Substitutions in a nanobody against ribosomal protein L7

The target is 50S ribosomal protein L7 from Thermus, or possibly one domain of it. Its site combines helix, strand and loop residues.

Target sequence: MAKHVPIRMCVACRKRRPKGELLRILLMPEGFRLDPTGKLPGRGAYVCPDNPECWTEKKLRRFAGARARALSEALVTLLGGTDGQNTHLPAG

Starting nanobody sequence: QLQLVESGGGLVQAGGSMRLSCAASRNIGKYTVGWHRQAPGKQRELVAKILDRHEYYADSVKGRFTISRDNTKNTVYLQMNSLKVEDTAVYYCAAKDANTTETYWGQGTQVTVSS

A model of the two together, with the target as the first chain:
Amino acid sequence: MAKHVPIRMCVACRKRRPKGELLRILLMPEGFRLDPTGKLPGRGAYVCPDNPECWTEKKLRRFAGARARALSEALVTLLGGTDGQNTHLPAG
Amino acid sequence: QLQLVESGGGLVQAGGSMRLSCAASRNIGKYTVGWHRQAPGKQRELVAKILDRHEYYADSVKGRFTISRDNTKNTVYLQMNSLKVEDTAVYYCAAKDANTTETYWGQGTQVTVSS
């Protein structure tokens, strides 16, 4: 019986990685949810949680459209060196 | 609501080690849980945080401090090695849900590093 390791693509950098190495995101018409446990129902997308370049508004724009700025801020707050301060990020 | 209680602080000589604990009132799997510190006269700063298997460390503590968690005890730890006088601060545990603006804070525990 062959071993199966699910592979997903990061929406920001487009590199393929094992699913367990990525942070799951649920995109909705008006927003998004971050799903760190991976247990929420629905269609998910994935982003690198260990690469700050993947959290920039520029890299997220094709995936998130108008929501890219808010998603970028949420990822930086959750994964980066900030503790929830809202910091204006450079536009890409 | 999530409640957090820090313990393990105290007085230690420079070069020594200390482990802080942050006990949560319920499961913390969906939270980013972190340690912050505030020295006298300084702003509170993030020290380390953990989400699932992903760890972050401030540059000033990399290689000396290790964050970990025990999901069966709903507890997050900060192992502090090679302590310096500059590590003297009140250490706070904080937990943040990925999808809300709410941050839950503990009361803090004093760490004092003497030369």

Numbering runs sequentially along each chain, without an antibody scheme. At the start, the binder meets the target around Gly20 and Glu21, Arg33 to Pro36, Pro49, and Thr77 to Asp83, mainly through its CDR2 and CDR3 loops. All structures and binding outcomes here are computational estimates, and none has been measured. Each design makes substitutions in the template, the best binder so far.

1. What does Lys96Thr do in CDR3? Result: it is predicted to be neutral, and the template stays. Lysine rests against target Thr77, whereas threonine touches neighbouring Leu78, apparently an even trade.

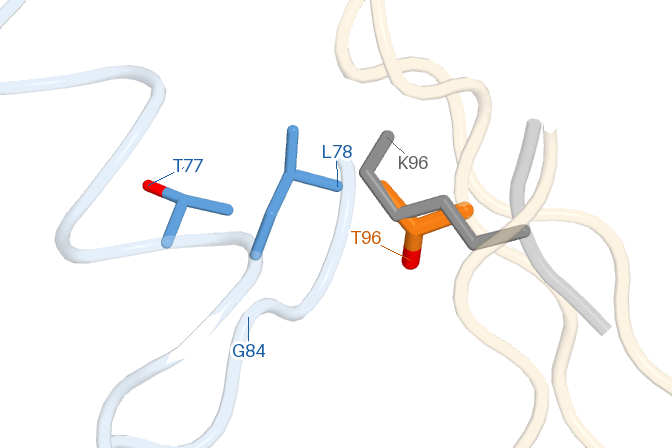
Lys96Thr, with the old side chain gray, the new one orange, and target Thr77, Leu78 and Gly84 blue. Each close-up shows one of several predicted models, with close polar atoms joined by dashes; only those that persist from model to model count as bonds in the text.

2. What about His54Phe in CDR2? Result: predicted affinity increases, and this becomes the template. Phenylalanine keeps histidine's contacts with target Glu21 and Pro49 and adds Leu22 and Leu23. A nonpolar ring plausibly suits these leucines better. Elsewhere, binder His36 gains a hydrogen bond to target Asp83.

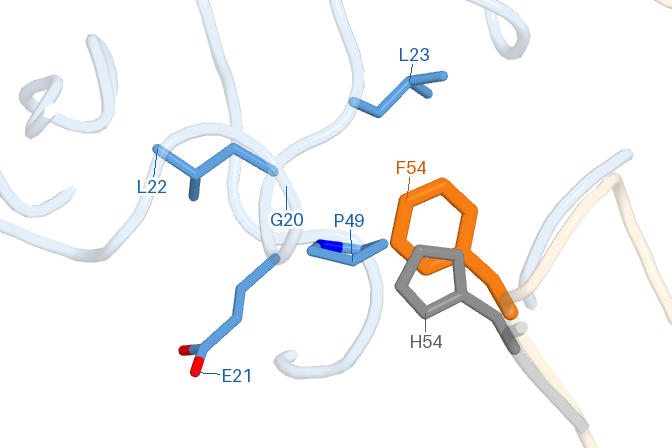
His54Phe beside target Glu21, Leu22, Leu23 and Pro49.

3. How does Phe54Arg fare at the same position? Result: the modelled interaction gets far weaker, so Phe54 stays. No reliable binding arrangement emerges, but a charged side chain probably sits poorly where the ring meets the target's leucines and proline.

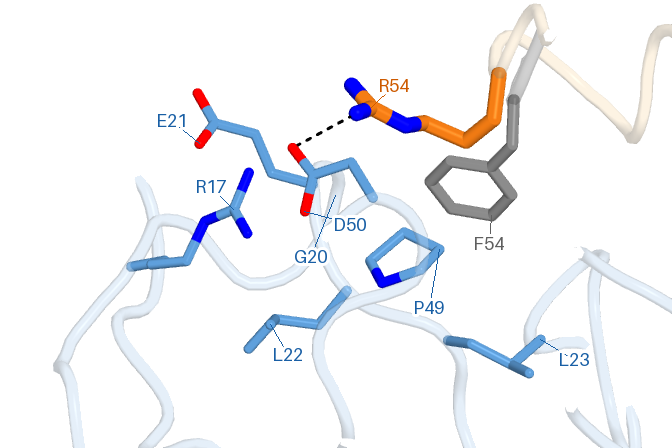
Phe54Arg near target Glu21, Leu22, Leu23, Pro49 and Asp50.

4. What follows from Asp52Tyr in CDR2? Result: it is predicted to be strongly deleterious. Tyrosine retains aspartate's contact with target Pro36 and reaches Thr37, but the binder shifts and its framework loses contacts with target Gly81, Asp83 and Thr87. The ring may be too bulky to fit without displacing the rest.

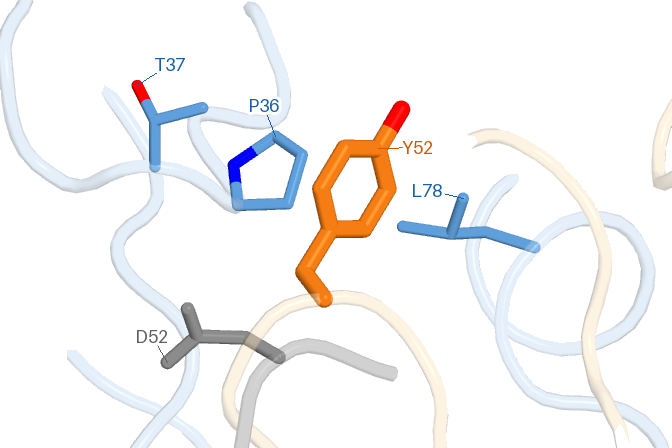
Asp52Tyr with target Pro36, Thr37 and Leu78.

5. What happens with Tyr56Phe+Thr101Gly, in CDR2 and CDR3? Result: predicted affinity decreases. Tyr56 lies against target Gly80 and Gly81, whereas phenylalanine only grazes Gly81. The binder moves, and its Lys49 loses a hydrogen bond to the backbone of target Thr77. Position 101 makes no lasting contact either way, but glycine could loosen the loop, so either substitution may be responsible.

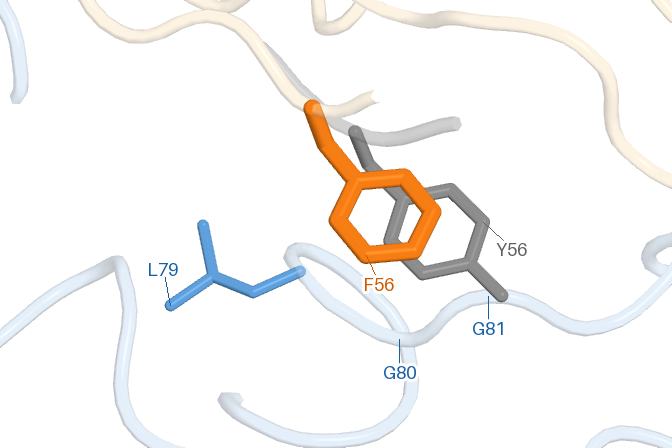
Tyr56Phe beside target Leu79, Gly80 and Gly81.

6. And Tyr56Glu on its own? Result: the design is far less likely to bind, by the model. It cannot be placed reliably on the target. Presumably a flexible, charged side chain is a poor replacement for a flat ring lying over the exposed backbone of the target's glycines.

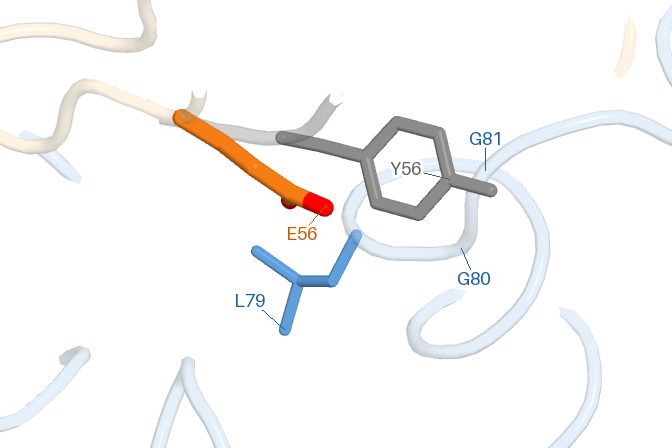
Tyr56Glu beside target Leu79, Gly80 and Gly81.

7. What does Lys30Tyr do in CDR1? Result: the modelled interaction gets stronger, and this design becomes the template. Lysine has no stable partner, while tyrosine lies along target Asp35, Pro36 and Thr37 and hydrogen bonds to Asp35 and Thr37. Covering this loop probably explains the gain. Binder Thr32 also acquires a hydrogen bond to the backbone of target Leu78.

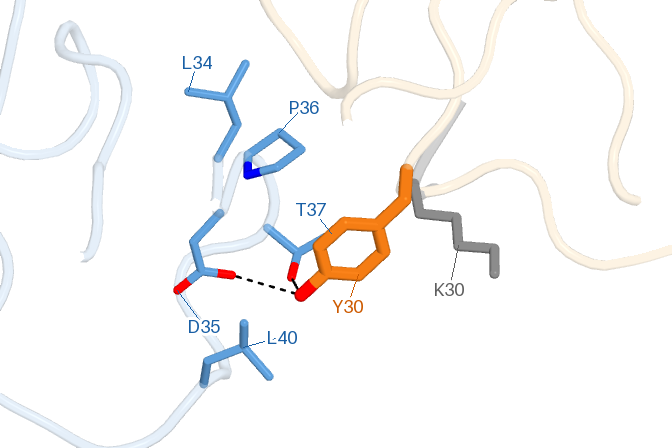
Lys30Tyr with target Asp35, Pro36, Thr37 and Leu40.

8. How about Gly29Asp+Thr101Leu, in CDR1 and CDR3? Result: the pair is predicted to be beneficial, and both enter the template. Glycine only brushes target Pro36 and Thr37, whereas aspartate settles against Thr37. Leucine reaches target Ala74 and Leu78, nonpolar helix residues that threonine does not steadily touch. Either substitution could supply the gain, since neither is tested alone.

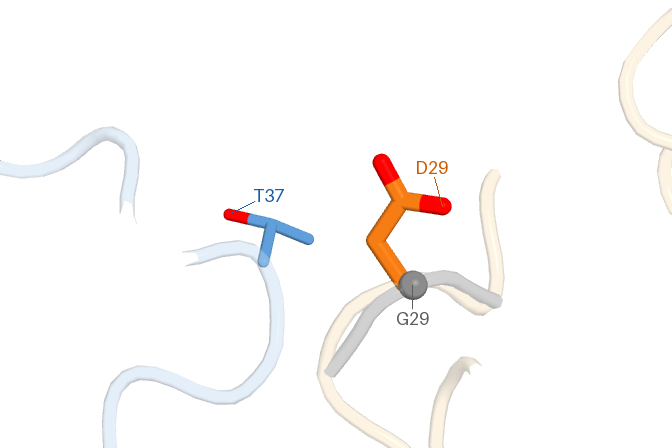
Gly29Asp next to target Thr37.

9. Does Thr103Ser in CDR3 matter? Result: predicted affinity is essentially unchanged, and the template stays. Neither side chain holds a contact with the target, so the missing methyl group presumably costs little.

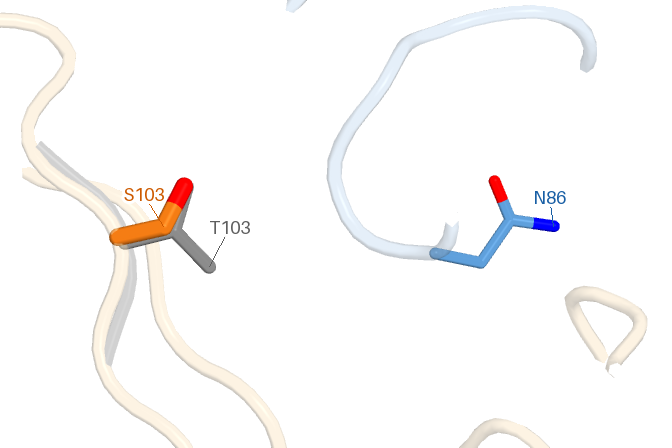
Thr103Ser with target Asn86.

10. What comes of Thr32Ala+Tyr56Trp, in CDR1 and CDR2? Result: the pair is predicted to be neutral and is not kept. Alanine loses threonine's hydrogen bond and most of its contact with target Leu78, while binder Lys49 gains a bond to that residue's backbone. Tryptophan covers target Gly80 and Gly81 as tyrosine does, suggesting that another broad ring can serve.

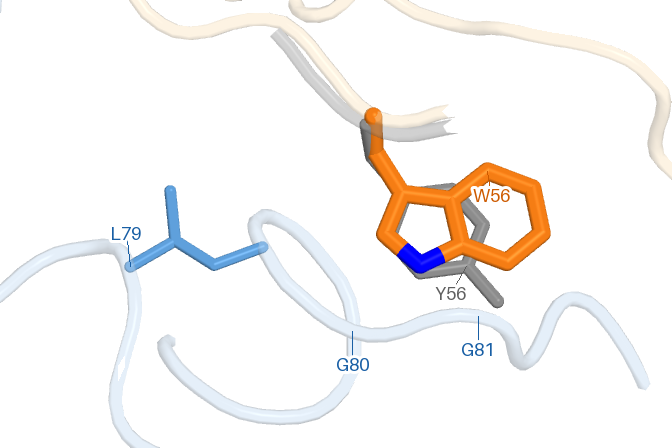
Tyr56Trp beside target Leu79, Gly80 and Gly81.

11. What about Thr32Asp+Lys49Glu, in the same two loops? Result: predicted affinity decreases sharply, and no dependable complex emerges. In the template, these residues hydrogen bond to the target backbone at Thr77, Leu78 and Gly80, around the end of a helix. Carbonyl oxygens there would probably repel acidic side chains, though the two effects cannot be separated.

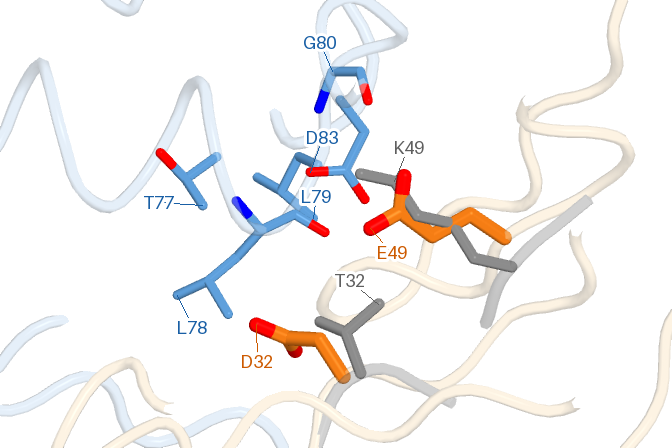
Thr32Asp+Lys49Glu, overlaid on the template's arrangement, with target Thr77, Leu78, Leu79, Gly80 and Asp83.

12. How does Leu51Val fare in CDR2? Result: the modelled interaction gets much weaker. Leucine spans target Pro36 and Leu79, while valine reaches only Leu79. The binder shifts, and its Asp29 and Tyr30 lose contacts with the target loop around Thr37. Valine seems too short to bridge the two parts of the site.

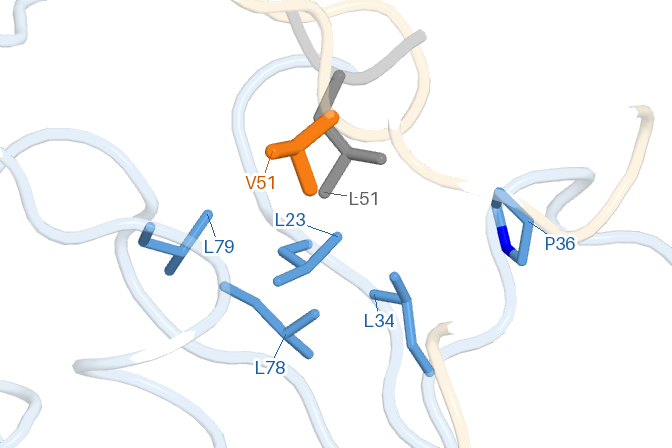
Leu51Val among target Leu23, Leu34, Pro36, Leu78 and Leu79.

13. What happens with Tyr30Ile+Leu51Val? Result: this design is far less likely to bind than the template, by the model. Isoleucine keeps none of tyrosine's contacts with target Asp35, Pro36, Thr37 and Leu40, valine again misses Pro36, and the binder moves. Because Leu51Val alone is so costly, isoleucine's share is uncertain.

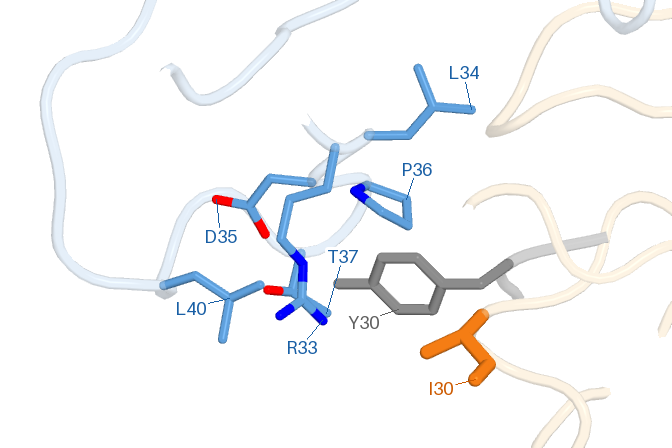
Tyr30Ile with target Asp35, Pro36, Thr37 and Leu40.

14. What does Thr32Ala do by itself? Result: it is predicted to be neutral, and Thr32 stays. As in design 10, alanine scarcely reaches target Leu78, and binder Lys49 picks up a hydrogen bond to that backbone, perhaps compensating for the one threonine supplies.

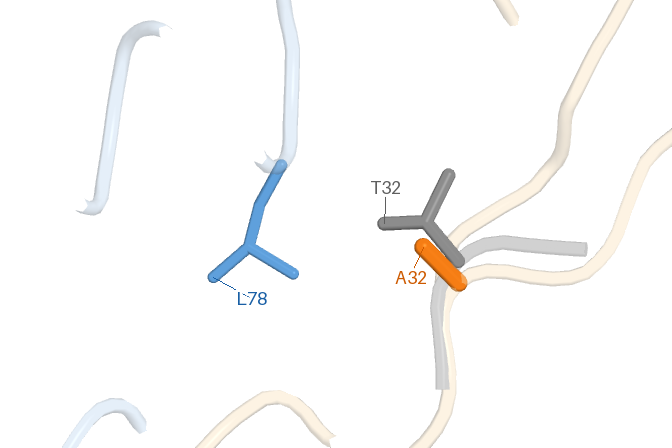
Thr32Ala next to target Leu78.

15. And Lys96Leu in CDR3? Result: predicted affinity holds level, leaving the template in place. Leucine touches target Thr77 and Leu78 just as lysine does, and binder Lys49 gains a salt bridge to target Asp83. Together with design 1, this suggests that position 96 does not need its charge.

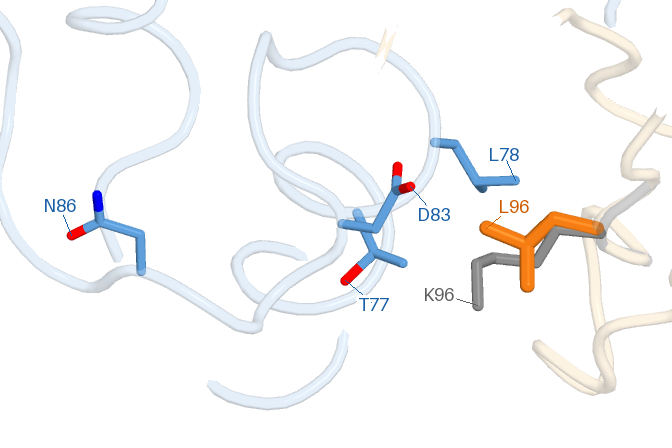
Lys96Leu with target Thr77, Leu78, Asp83 and Asn86.

16. What follows from Arg53Ile in CDR2? Result: it is predicted to be deleterious. Arginine hydrogen bonds to the target backbone at Gly20, Leu22 and Pro36, whereas isoleucine merely skims Gly20. Its shorter side chain cannot donate hydrogen bonds, which likely accounts for the loss.

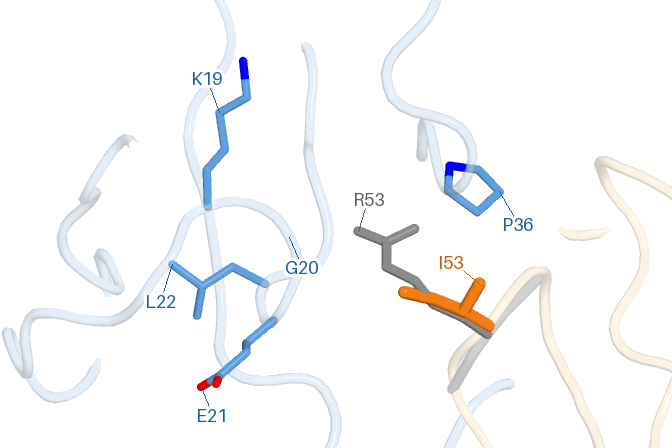
Arg53Ile near target Gly20, Glu21, Leu22 and Pro36.

17. How does Tyr30Phe fare in CDR1? Result: the modelled interaction is about as strong as before, and Tyr30 stays. The hydrogen bonds to target Asp35 and Thr37 disappear, but the ring sits against Pro36, Thr37 and Leu40. The gain in design 7 therefore seems to owe more to the ring than to its hydroxyl.

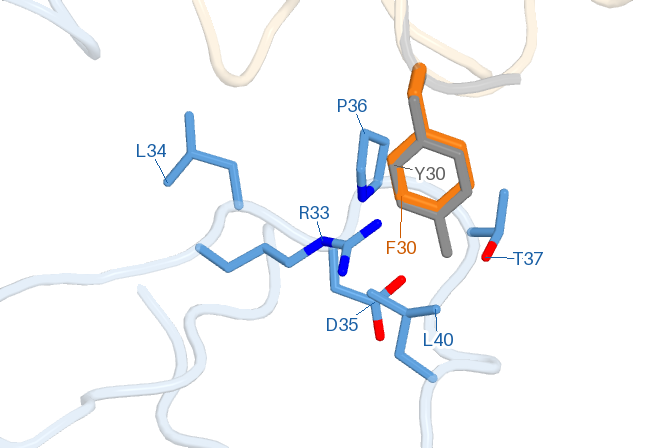
Tyr30Phe with target Asp35, Pro36, Thr37 and Leu40.

18. What about Leu51Phe in CDR2? Result: it is predicted to be neutral and is not kept. Phenylalanine preserves the bridge between target Pro36 and Leu79 and adds Leu23 and Leu34, while binder Phe54 loses touch with target Glu21. There appears to be room for a ring, though the contacts do not explain why the extra packing brings no gain.

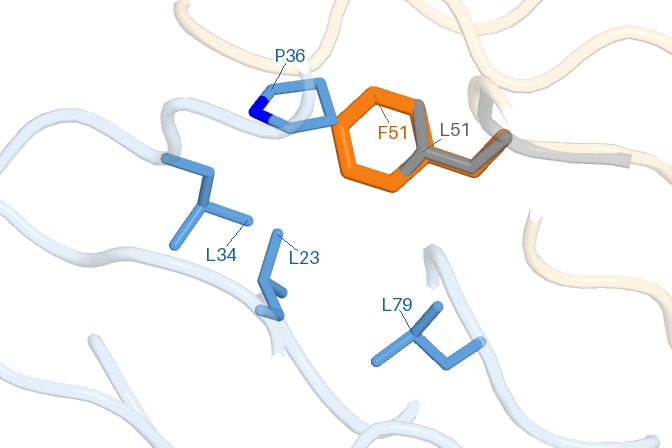
Leu51Phe among target Leu23, Leu34, Pro36 and Leu79.

19. What comes of Lys49Trp+Lys96Tyr, in CDR2 and CDR3? Result: predicted affinity decreases greatly. Tryptophan still meets target Leu79 but lacks lysine's hydrogen bonds to the backbone of Thr77 and Gly80. Tyr96 makes only glancing contact with target Thr77 and Leu78, and binder Tyr56 comes away from the target's glycines. Since position 96 tolerates other substitutions, Lys49Trp is the likelier cause, but no design isolates it.

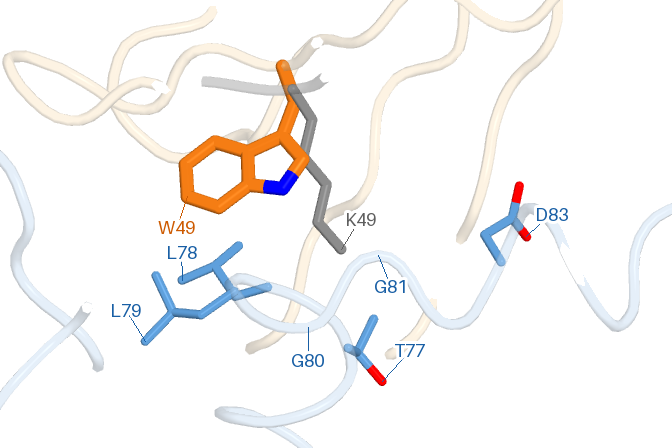
Lys49Trp with target Thr77, Leu78, Leu79, Gly80 and Gly81.

The best overall is design 8, which carries Gly29Asp+Lys30Tyr+His54Phe+Thr101Leu. Its interface is modelled with confidence, and it is predicted to bind far better than the start.

Final sequence: QLQLVESGGGLVQAGGSMRLSCAASRNIDYYTVGWHRQAPGKQRELVAKILDRFEYYADSVKGRFTISRDNTKNTVYLQMNSLKVEDTAVYYCAAKDANTLETYWGQGTQVTVSS

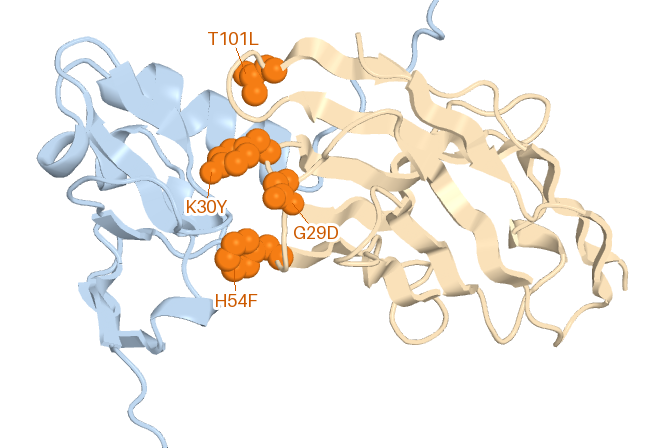
The whole final complex, with the target pale blue, the binder pale orange, and side chains that differ from the start as orange spheres.

What, then, does this target want from a binder? The predictions favor an interface centred on CDR2, with a nonpolar ring at binder position 54 against target Leu22, Leu23 and Pro49, and leucine or phenylalanine at 51 to span target Pro36 and Leu79. They also favor an aromatic ring at 30 over the target's Pro36 loop, and tyrosine, or perhaps tryptophan, at 56 over target Gly80 and Gly81. Long hydrogen bond donors, binder Arg53 and probably Lys49, suit the exposed target backbone. Binder Asp29 and Leu101 are favored as a pair, while positions 32, 96 and 103 allow some variation.

The predictions argue against arginine at 54, glutamate at 56, a short valine at 51, a bulky tyrosine at 52 and isoleucine at 53. They also disfavor Tyr56Phe+Thr101Gly, paired acids at 32 and 49, and paired large rings at 49 and 96.